# Side-chain changes in a minibinder against a DUF3006 domain-containing protein

The target is a DUF3006 domain-containing protein from Eubacteriales.

Target sequence: MYYSVDALENGTARLVDDAGGSAFVPAADLPPGAAQGDVLEQRDGVWSAAPEETKRRKARAALLLQQILERKNAPGNGGSE

Starting binder sequence: NMLKLSKKKKKKVLRLLKRLLSLVKKGASDKAIKDVVNIIEEQFSISIVIYILEYVLRILENNQ

A model of the two together, with the target as the first chain:
Amino acid sequence: MYYSVDALENGTARLVDDAGGSAFVPAADLPPGAAQGDVLEQRDGVWSAAPEETKRRKARAALLLQQILERKNAPGNGGSE
Amino acid sequence: NMLKLSKKKKKKVLRLLKRLLSLVKKGASDKAIKDVVNIIEEQFSISIVIYILEYVLRILENNQ
């Protein structure tokens, strides 16, 4: 199960999953250096960094942005017909 | 819907999403759009960034 760090405040982290659910976890239970924007994995109640999934999600975001720009730049000749 | 941080973050996400969508629909430069996306990436989790980008792309595909 993958979660993203949404906020850290006063020793508690708010985590958000891909389905829009939230979890509150003590910051002490997170891997060292966990910060907003990191992807974490929960397994057997243990939180760990998910650097491969973070990298995959960053690549997906870059691909999505490129597709948006391509559609913006093709104003009815390159793809609308 | 009992989390004030979620409500505040949700409003900020919607505001930035609206700004990004407006720029794309107006045909703003690639740089202007990338600058807004960079701001979003610096302020939110990668999952929220993906959500925003997927939403914008889906709207563009539906308005094709």

All structures and binding outcomes described here are computed predictions, not measurements.

Mutant 1. If the binder carries asparagine in place of Asp30, predicted binding stays flat. In the binder's second helix, Asp30 forms a salt bridge with target Lys72 and a hydrogen bond with target Asn73. The neutral amide trades these for a hydrogen bond to Lys72 and still rests against target Leu69, which suggests that the negative charge is dispensable. The starting sequence remains the working design.

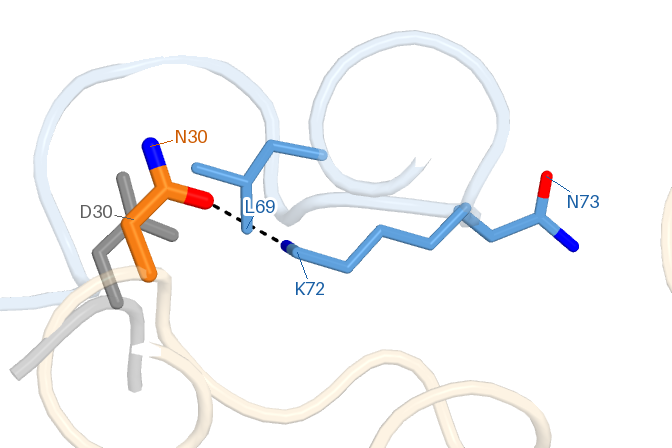
Asparagine (orange) in place of binder Asp30 (gray), with target Leu69, Lys72 and Asn73 in blue. In every panel, a dashed line is a polar contact in that particular model; the text follows the consensus of the predictions, so the two can differ.

Mutant 2. With glycine in place of Lys4 and asparagine in place of Asp30, modelled binding stays level. Binder Lys4, in the N-terminal loop, has no lasting partner, whereas the glycine backbone hydrogen-bonds to target Arg14 and Gly20. Asn30 behaves as before. The cost of ordering a more flexible loop may offset the new bonds, and neither change is kept.

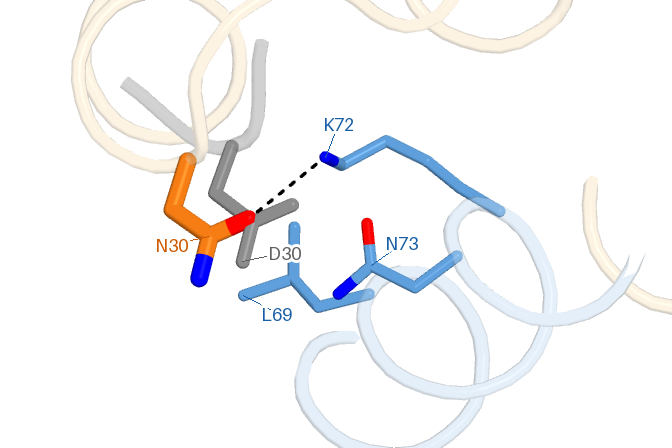
Asparagine in place of binder Asp30, with target Leu69, Lys72 and Asn73.

Mutant 3. Once glutamate stands in place of Gln43, the binder is predicted to hold the target as before. Gln43, in the second helix, hydrogen-bonds through its backbone to target Gln36, which the glutamate only grazes. That particular bond appears to matter little, and the working design is unchanged.

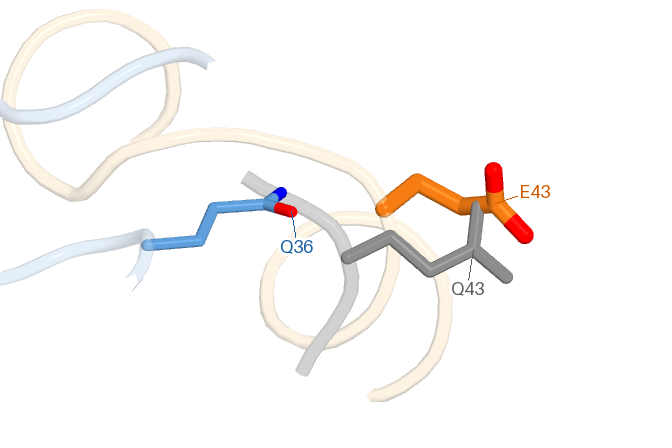
Glutamate in place of binder Gln43, with target Gln36.

Mutant 4. Predicted binding by the mutant with lysine in place of Ile33 and tryptophan in place of Ser47 trails that of the working design. In the second helix, Ile33 lies against target Leu69 and Lys72, but lysine keeps only Leu69. In the third, Ser47 hydrogen-bonds to target Ser4 and Arg57, while tryptophan instead meets target Val16. Binder Ala28, Asp30 and Leu60 also lose links to target Lys72, Asn73 and Ile68, respectively. A like charge near Lys72, the bulky indole or both could be responsible, and both changes are dropped.

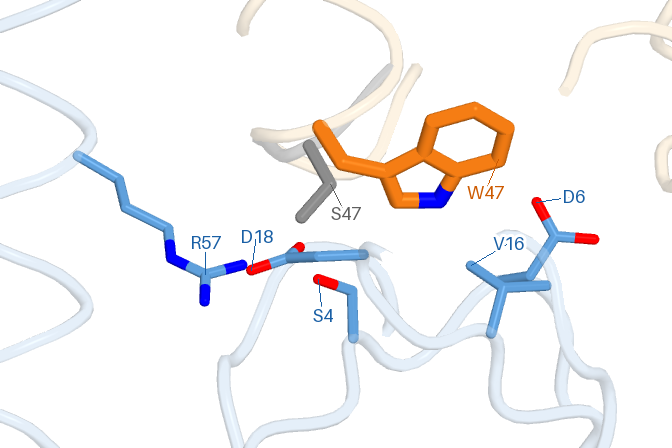
Tryptophan in place of binder Ser47, with target Ser4, Asp6, Val16, Asp18 and Arg57.

Mutant 5. The binder bearing lysine in place of Ala28 and methionine in place of Leu57 is expected to engage the target as tightly as the working design does. Loop position 28 keeps its backbone hydrogen bond to target Lys72. In the third helix, methionine covers target Gln67, Ile68 and Arg71 as the similarly nonpolar leucine does. Binder Leu60 and Glu61 part from Ile68 and Arg71, respectively, at no evident net cost. Neither change is carried forward.

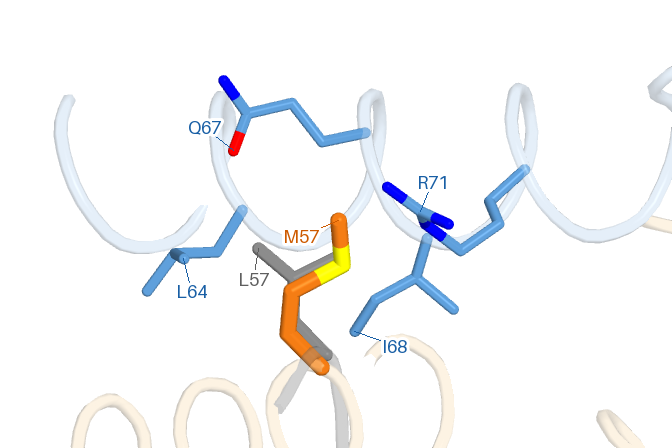
Methionine in place of binder Leu57, with target Leu64, Gln67, Ile68 and Arg71.

Mutant 6. Against the target, the form with isoleucine in place of both Leu20 and Lys34 is predicted to perform on a par with the working design. Position 20, in the first helix, makes no stable contact either way. Position 34, in the second, touches target Leu69 with either residue, so a hydrocarbon surface may be enough for that contact. Binder Val24 shifts from target Ile68 to Lys72. The working design stands.

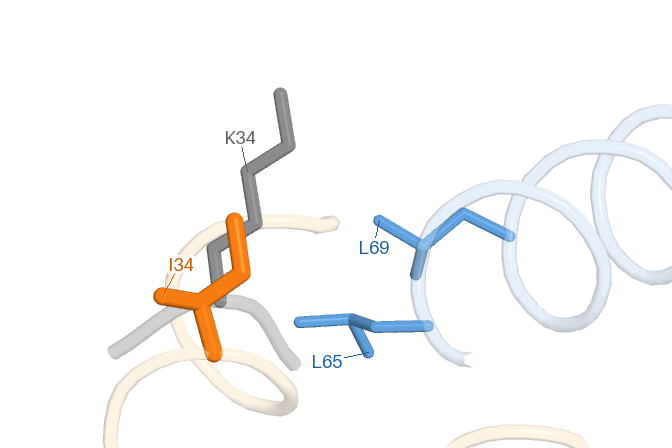
Isoleucine in place of binder Lys34, with target Leu65 and Leu69.

Mutant 7. If the binder receives asparagine in place of Val37 and threonine in place of Leu57, computed binding stays flat. Asn37, in the second helix, retains valine's contact with target Leu65. The short threonine gives up leucine's packing and merely brushes target Leu64 and Ile68. Elsewhere, binder Glu42 gains a backbone hydrogen bond to target Gln36, and binder Lys9 nears the like-charged target Arg14. These effects may cancel, and the mutant is set aside.

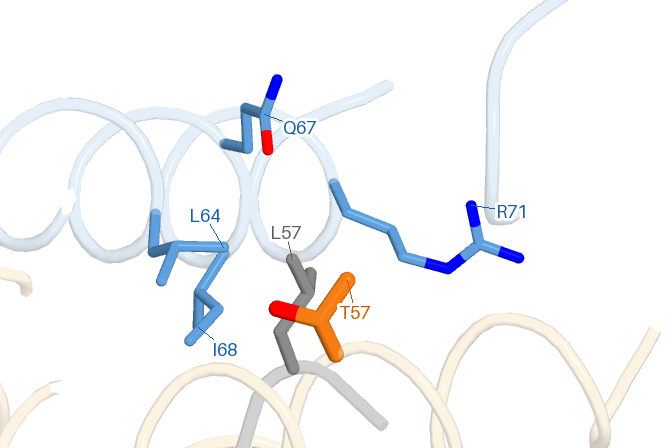
Threonine in place of binder Leu57, with target Leu64, Gln67, Ile68 and Arg71.

Mutant 8. With alanine in place of Leu3 and aspartate in place of Glu61, predicted binding stays level. Loop position 3 has no steady partner in either form. Late in the third helix, Glu61 simply leans on target Arg71, whereas the shorter aspartate forms a salt bridge with it. Competition from water may limit the value of this ion pair. Neither change is retained.

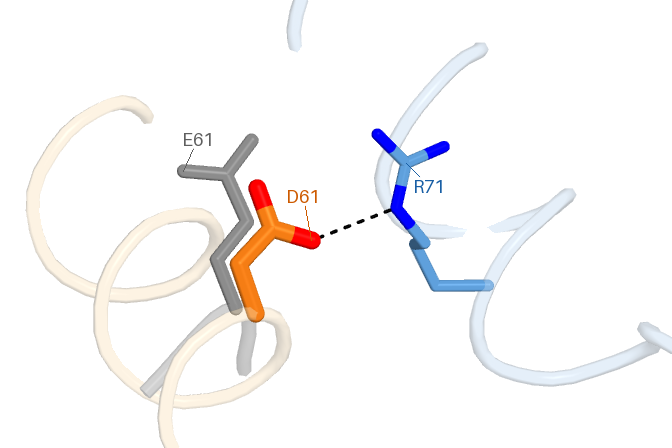
Aspartate in place of binder Glu61, with target Arg71.

Mutant 9. Once methionine is put in place of Leu3, the modelled binder holds the target as before. Neither loop side chain settles on the target. As in mutant 7, binder Glu42 gains a backbone bond to target Gln36 while binder Lys9 approaches target Arg14, possibly setting an attraction against a repulsion. The working design keeps Leu3.

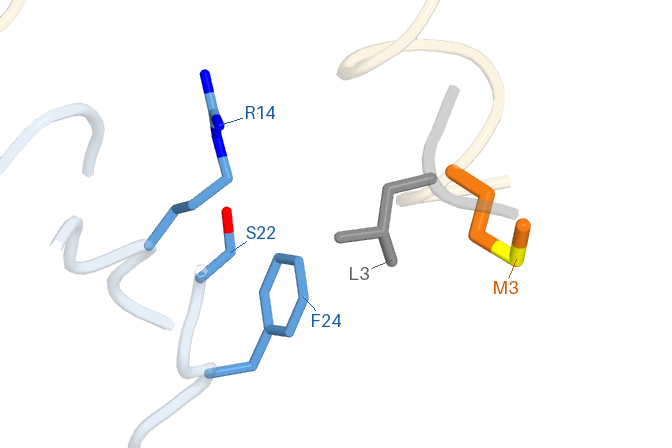
Methionine in place of binder Leu3, with target Arg14, Ser22 and Phe24.

Mutant 10. Computed binding by the mutant with isoleucine in place of Ser47 and histidine in place of Leu57 resembles that of the working design. Lacking a hydroxyl, Ile47 exchanges serine's hydrogen bonds for packing against target Ser4 and Asp18. The histidine ring keeps target Gln67 and Ile68 and reaches Leu64 instead of Arg71, while binder Lys4 comes to rest on target Gly20. New packing may compensate for the lost bonds. Both changes are left behind.

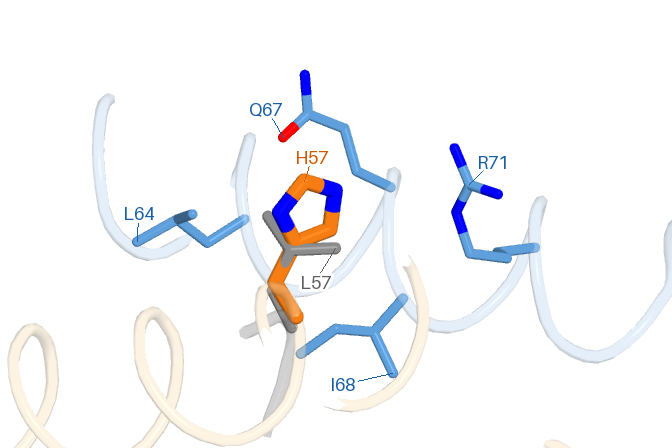
Histidine in place of binder Leu57, with target Leu64, Gln67, Ile68 and Arg71.

Mutant 11. The binder bearing serine in place of Ala28 is predicted to engage the target as tightly as the working design does. This loop residue bonds to target Lys72 through its backbone, and the added hydroxyl finds no partner on the target. The change is not taken up.

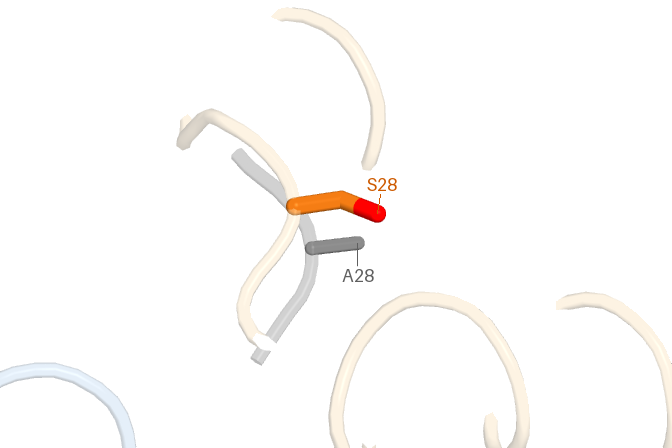
Serine in place of binder Ala28, with no target residue near enough to be drawn.

Mutant 12. Against the target, the form with aspartate in place of Leu3 and tyrosine in place of Lys9 is expected to match the working design. Position 3 again lacks a stable contact. In the first helix, Lys9 hydrogen-bonds to the backbone of target Asp6, while tyrosine both bonds to and lies against that residue. Binder Met2 also meets target Phe24. The added contacts bring no clear benefit, so the starting sequence is still the working design.

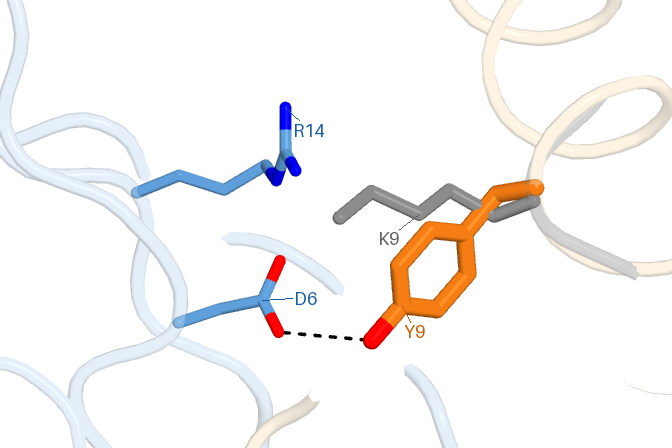
Tyrosine in place of binder Lys9, with target Asp6 and Arg14 and the old binder overlaid on the new pose.

Mutant 13. If the binder takes asparagine in place of Asp30, alanine in place of Ser45 and aspartate in place of Glu61, predicted binding goes up. Ser45, in the loop before the third helix, only skims target Ser4, Val5, Gln36 and Gly37. Alanine sits against target Ser4 and Asp6 and bonds to Asp6 through its backbone, and the backbones of binder Glu42 and Phe44 bond to target Gln36. Asn30 and Asp61 repeat their contacts from mutants 1 and 8. A small nonpolar residue may seat the loop more closely, but Ala45 is not tested alone and the gain could need the combination. All three changes enter the working design.

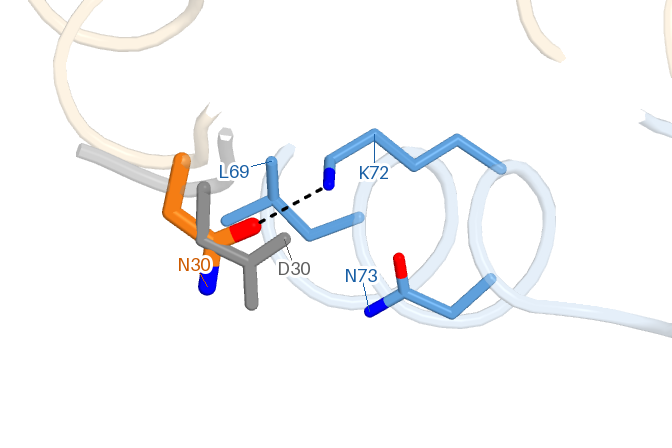
Asparagine in place of binder Asp30, with target Leu69, Lys72 and Asn73.

Mutant 14. With serine in place of Ala28 and arginine in place of Glu42, modelled binding rises. Ser28 preserves the backbone bond to target Lys72. Arg42 reverses a charge near the end of the second helix and loses the backbone bond to target Gln36, which it scarcely reaches. These contacts do not explain the gain. Serine alone is neutral in mutant 11, but on a different background, so neither change can be credited separately. Both are carried forward.

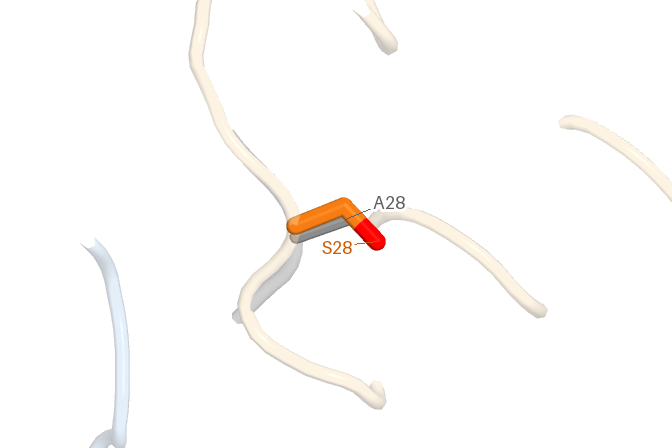
Serine in place of binder Ala28, with no target residue within drawing range.

Mutant 15. Once valine stands in place of Leu57, the binder is predicted to hold the target more tightly. Valine stays against target Ile68 and Arg71 and releases Gln67. A compact, fully nonpolar side chain may let the helices fit together better. That reading agrees with the lack of gain from the larger methionine and histidine and the polar threonine, although each comes with a second change on the starting sequence. Val57 joins the working design.

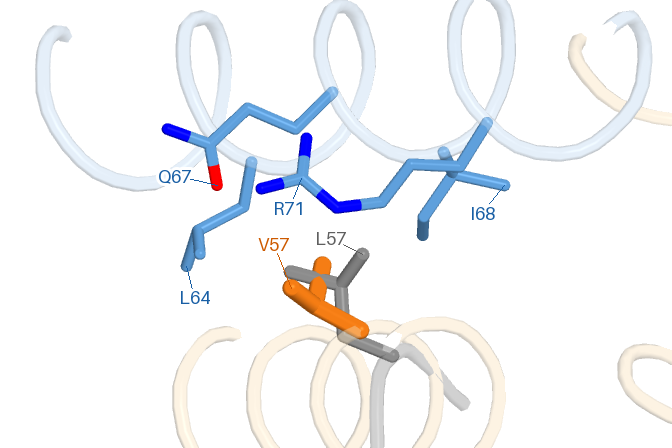
Valine in place of binder Leu57, with target Leu64, Gln67, Ile68 and Arg71.

Mutant 16. Predicted binding by the mutant with isoleucine in place of both Lys34 and Ser47 falls far behind that of the working design. Ile34 retains target Leu69. Ser47 now lies loosely among target Ser4, Val16, Asp17, Asp18 and Arg57, whereas isoleucine presses on Val16 alone. The two changes are tolerated separately in mutants 6 and 10, so the loss may reflect their pairing, or less room at position 47 now that the neighbouring loop sits against the target. Both are discarded.

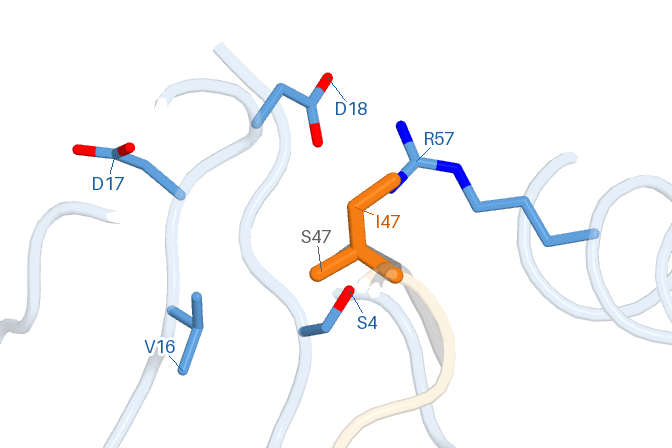
Isoleucine in place of binder Ser47, with target Ser4, Val16, Asp17, Asp18 and Arg57.

Mutant 17. The binder bearing tryptophan in place of Ser28 and alanine in place of Asn62 is expected to engage the target more tightly than the working design does. Trp28 keeps the backbone bond to target Lys72, and binder Val24 gains contact with that lysine. Position 62 has no lasting target contact in either form. The indole may adjust the loop, or alanine may steady the end of the third helix, but their effects are not separated. The working design takes both.

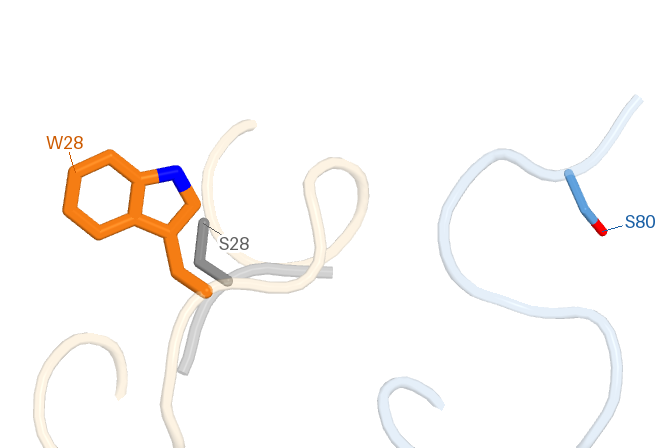
Tryptophan in place of binder Ser28, with target Ser80.

Mutant 18. Against the target, the form with lysine in place of Leu53 is computed to perform on a par with the working design. From the third helix, lysine maintains leucine's packing with target Ala61, Leu64 and Ile68, presumably through its methylene chain, and adds a hydrogen bond to the Ala61 backbone. Binder Lys34 meanwhile loses touch with target Leu69. Leu53 is retained.

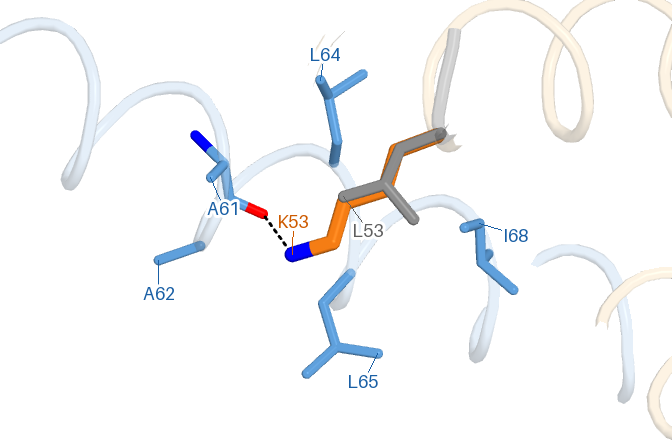
Lysine in place of binder Leu53, with target Ala61, Ala62, Leu64, Leu65 and Ile68.

Mutant 19. If the binder has glutamine in place of Asn30, predicted binding stays flat. The longer amide still rests on target Leu69 but no longer hydrogen-bonds to target Lys72, suggesting that this bond contributes little. The working design keeps Asn30.

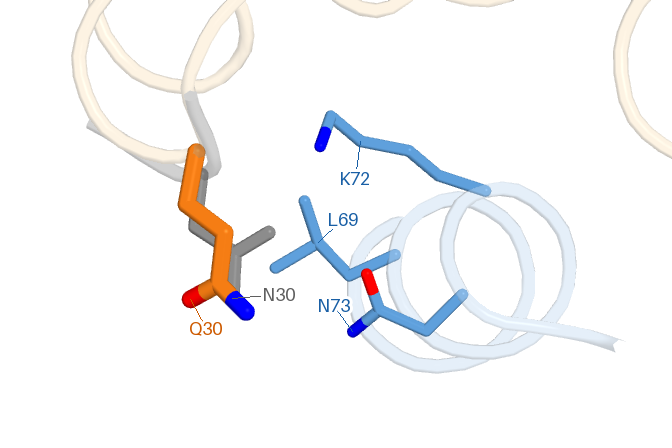
Glutamine in place of binder Asn30, with target Leu69, Lys72 and Asn73.

The best design overall is mutant 17, which has a confidently modelled interface and is predicted to bind far better than the starting sequence. It differs from the start by Trp28, Asn30, Arg42, Ala45, Val57, Asp61 and Ala62.

Final binder sequence: NMLKLSKKKKKKVLRLLKRLLSLVKKGWSNKAIKDVVNIIERQFAISIVIYILEYVVRILDANQ

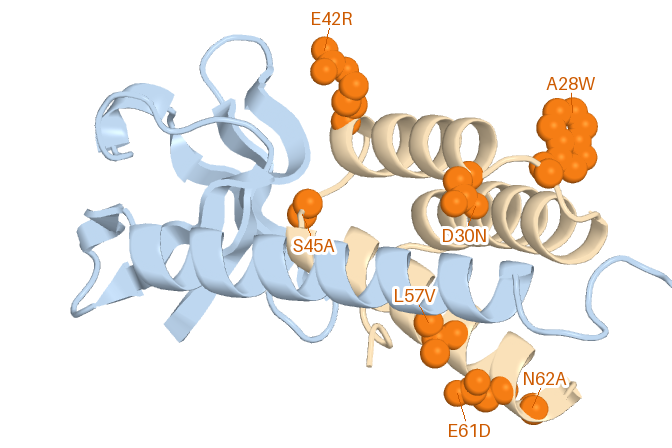
The whole final complex, with the target pale blue, the binder pale orange and side chains that differ from the start as orange spheres.

The predictions favor a largely nonpolar binder face against the target helix that presents Ala61, Leu64, Leu65, Ile68 and Leu69. Binder Val24, Ile33, Val37, Ile50, Leu53, Val56, Val57 and Leu60 supply it, and Ile46 extends it over target Arg57 and Lys58. Compact valine at position 57 is the only change that improves predicted binding in isolation. Polar residues that preserve the packing are tolerated at positions 37 and 53. Around this face, binder Glu54, Asp61 and Lys9 form salt bridges with target Arg60, Arg71 and Asp6, respectively, while position 30 accepts an acid or an amide.

The modelled interface also uses the binder's backbone: positions 3 and 4 bond to target Ala19, 28 to Lys72, 41 and 44 to Gln36, and 45 to Asp6. The predictions favor small Ala45, along with Trp28, Asn30, Arg42, Asp61 and Ala62, only as parts of the combinations tested. They argue for keeping position 47 small, since both losses pair a larger hydrophobic residue there with a second change, lysine at 33 or isoleucine at 34. They give little reason to vary the N-terminal side chains tested or to expect a gain from one extra polar bond.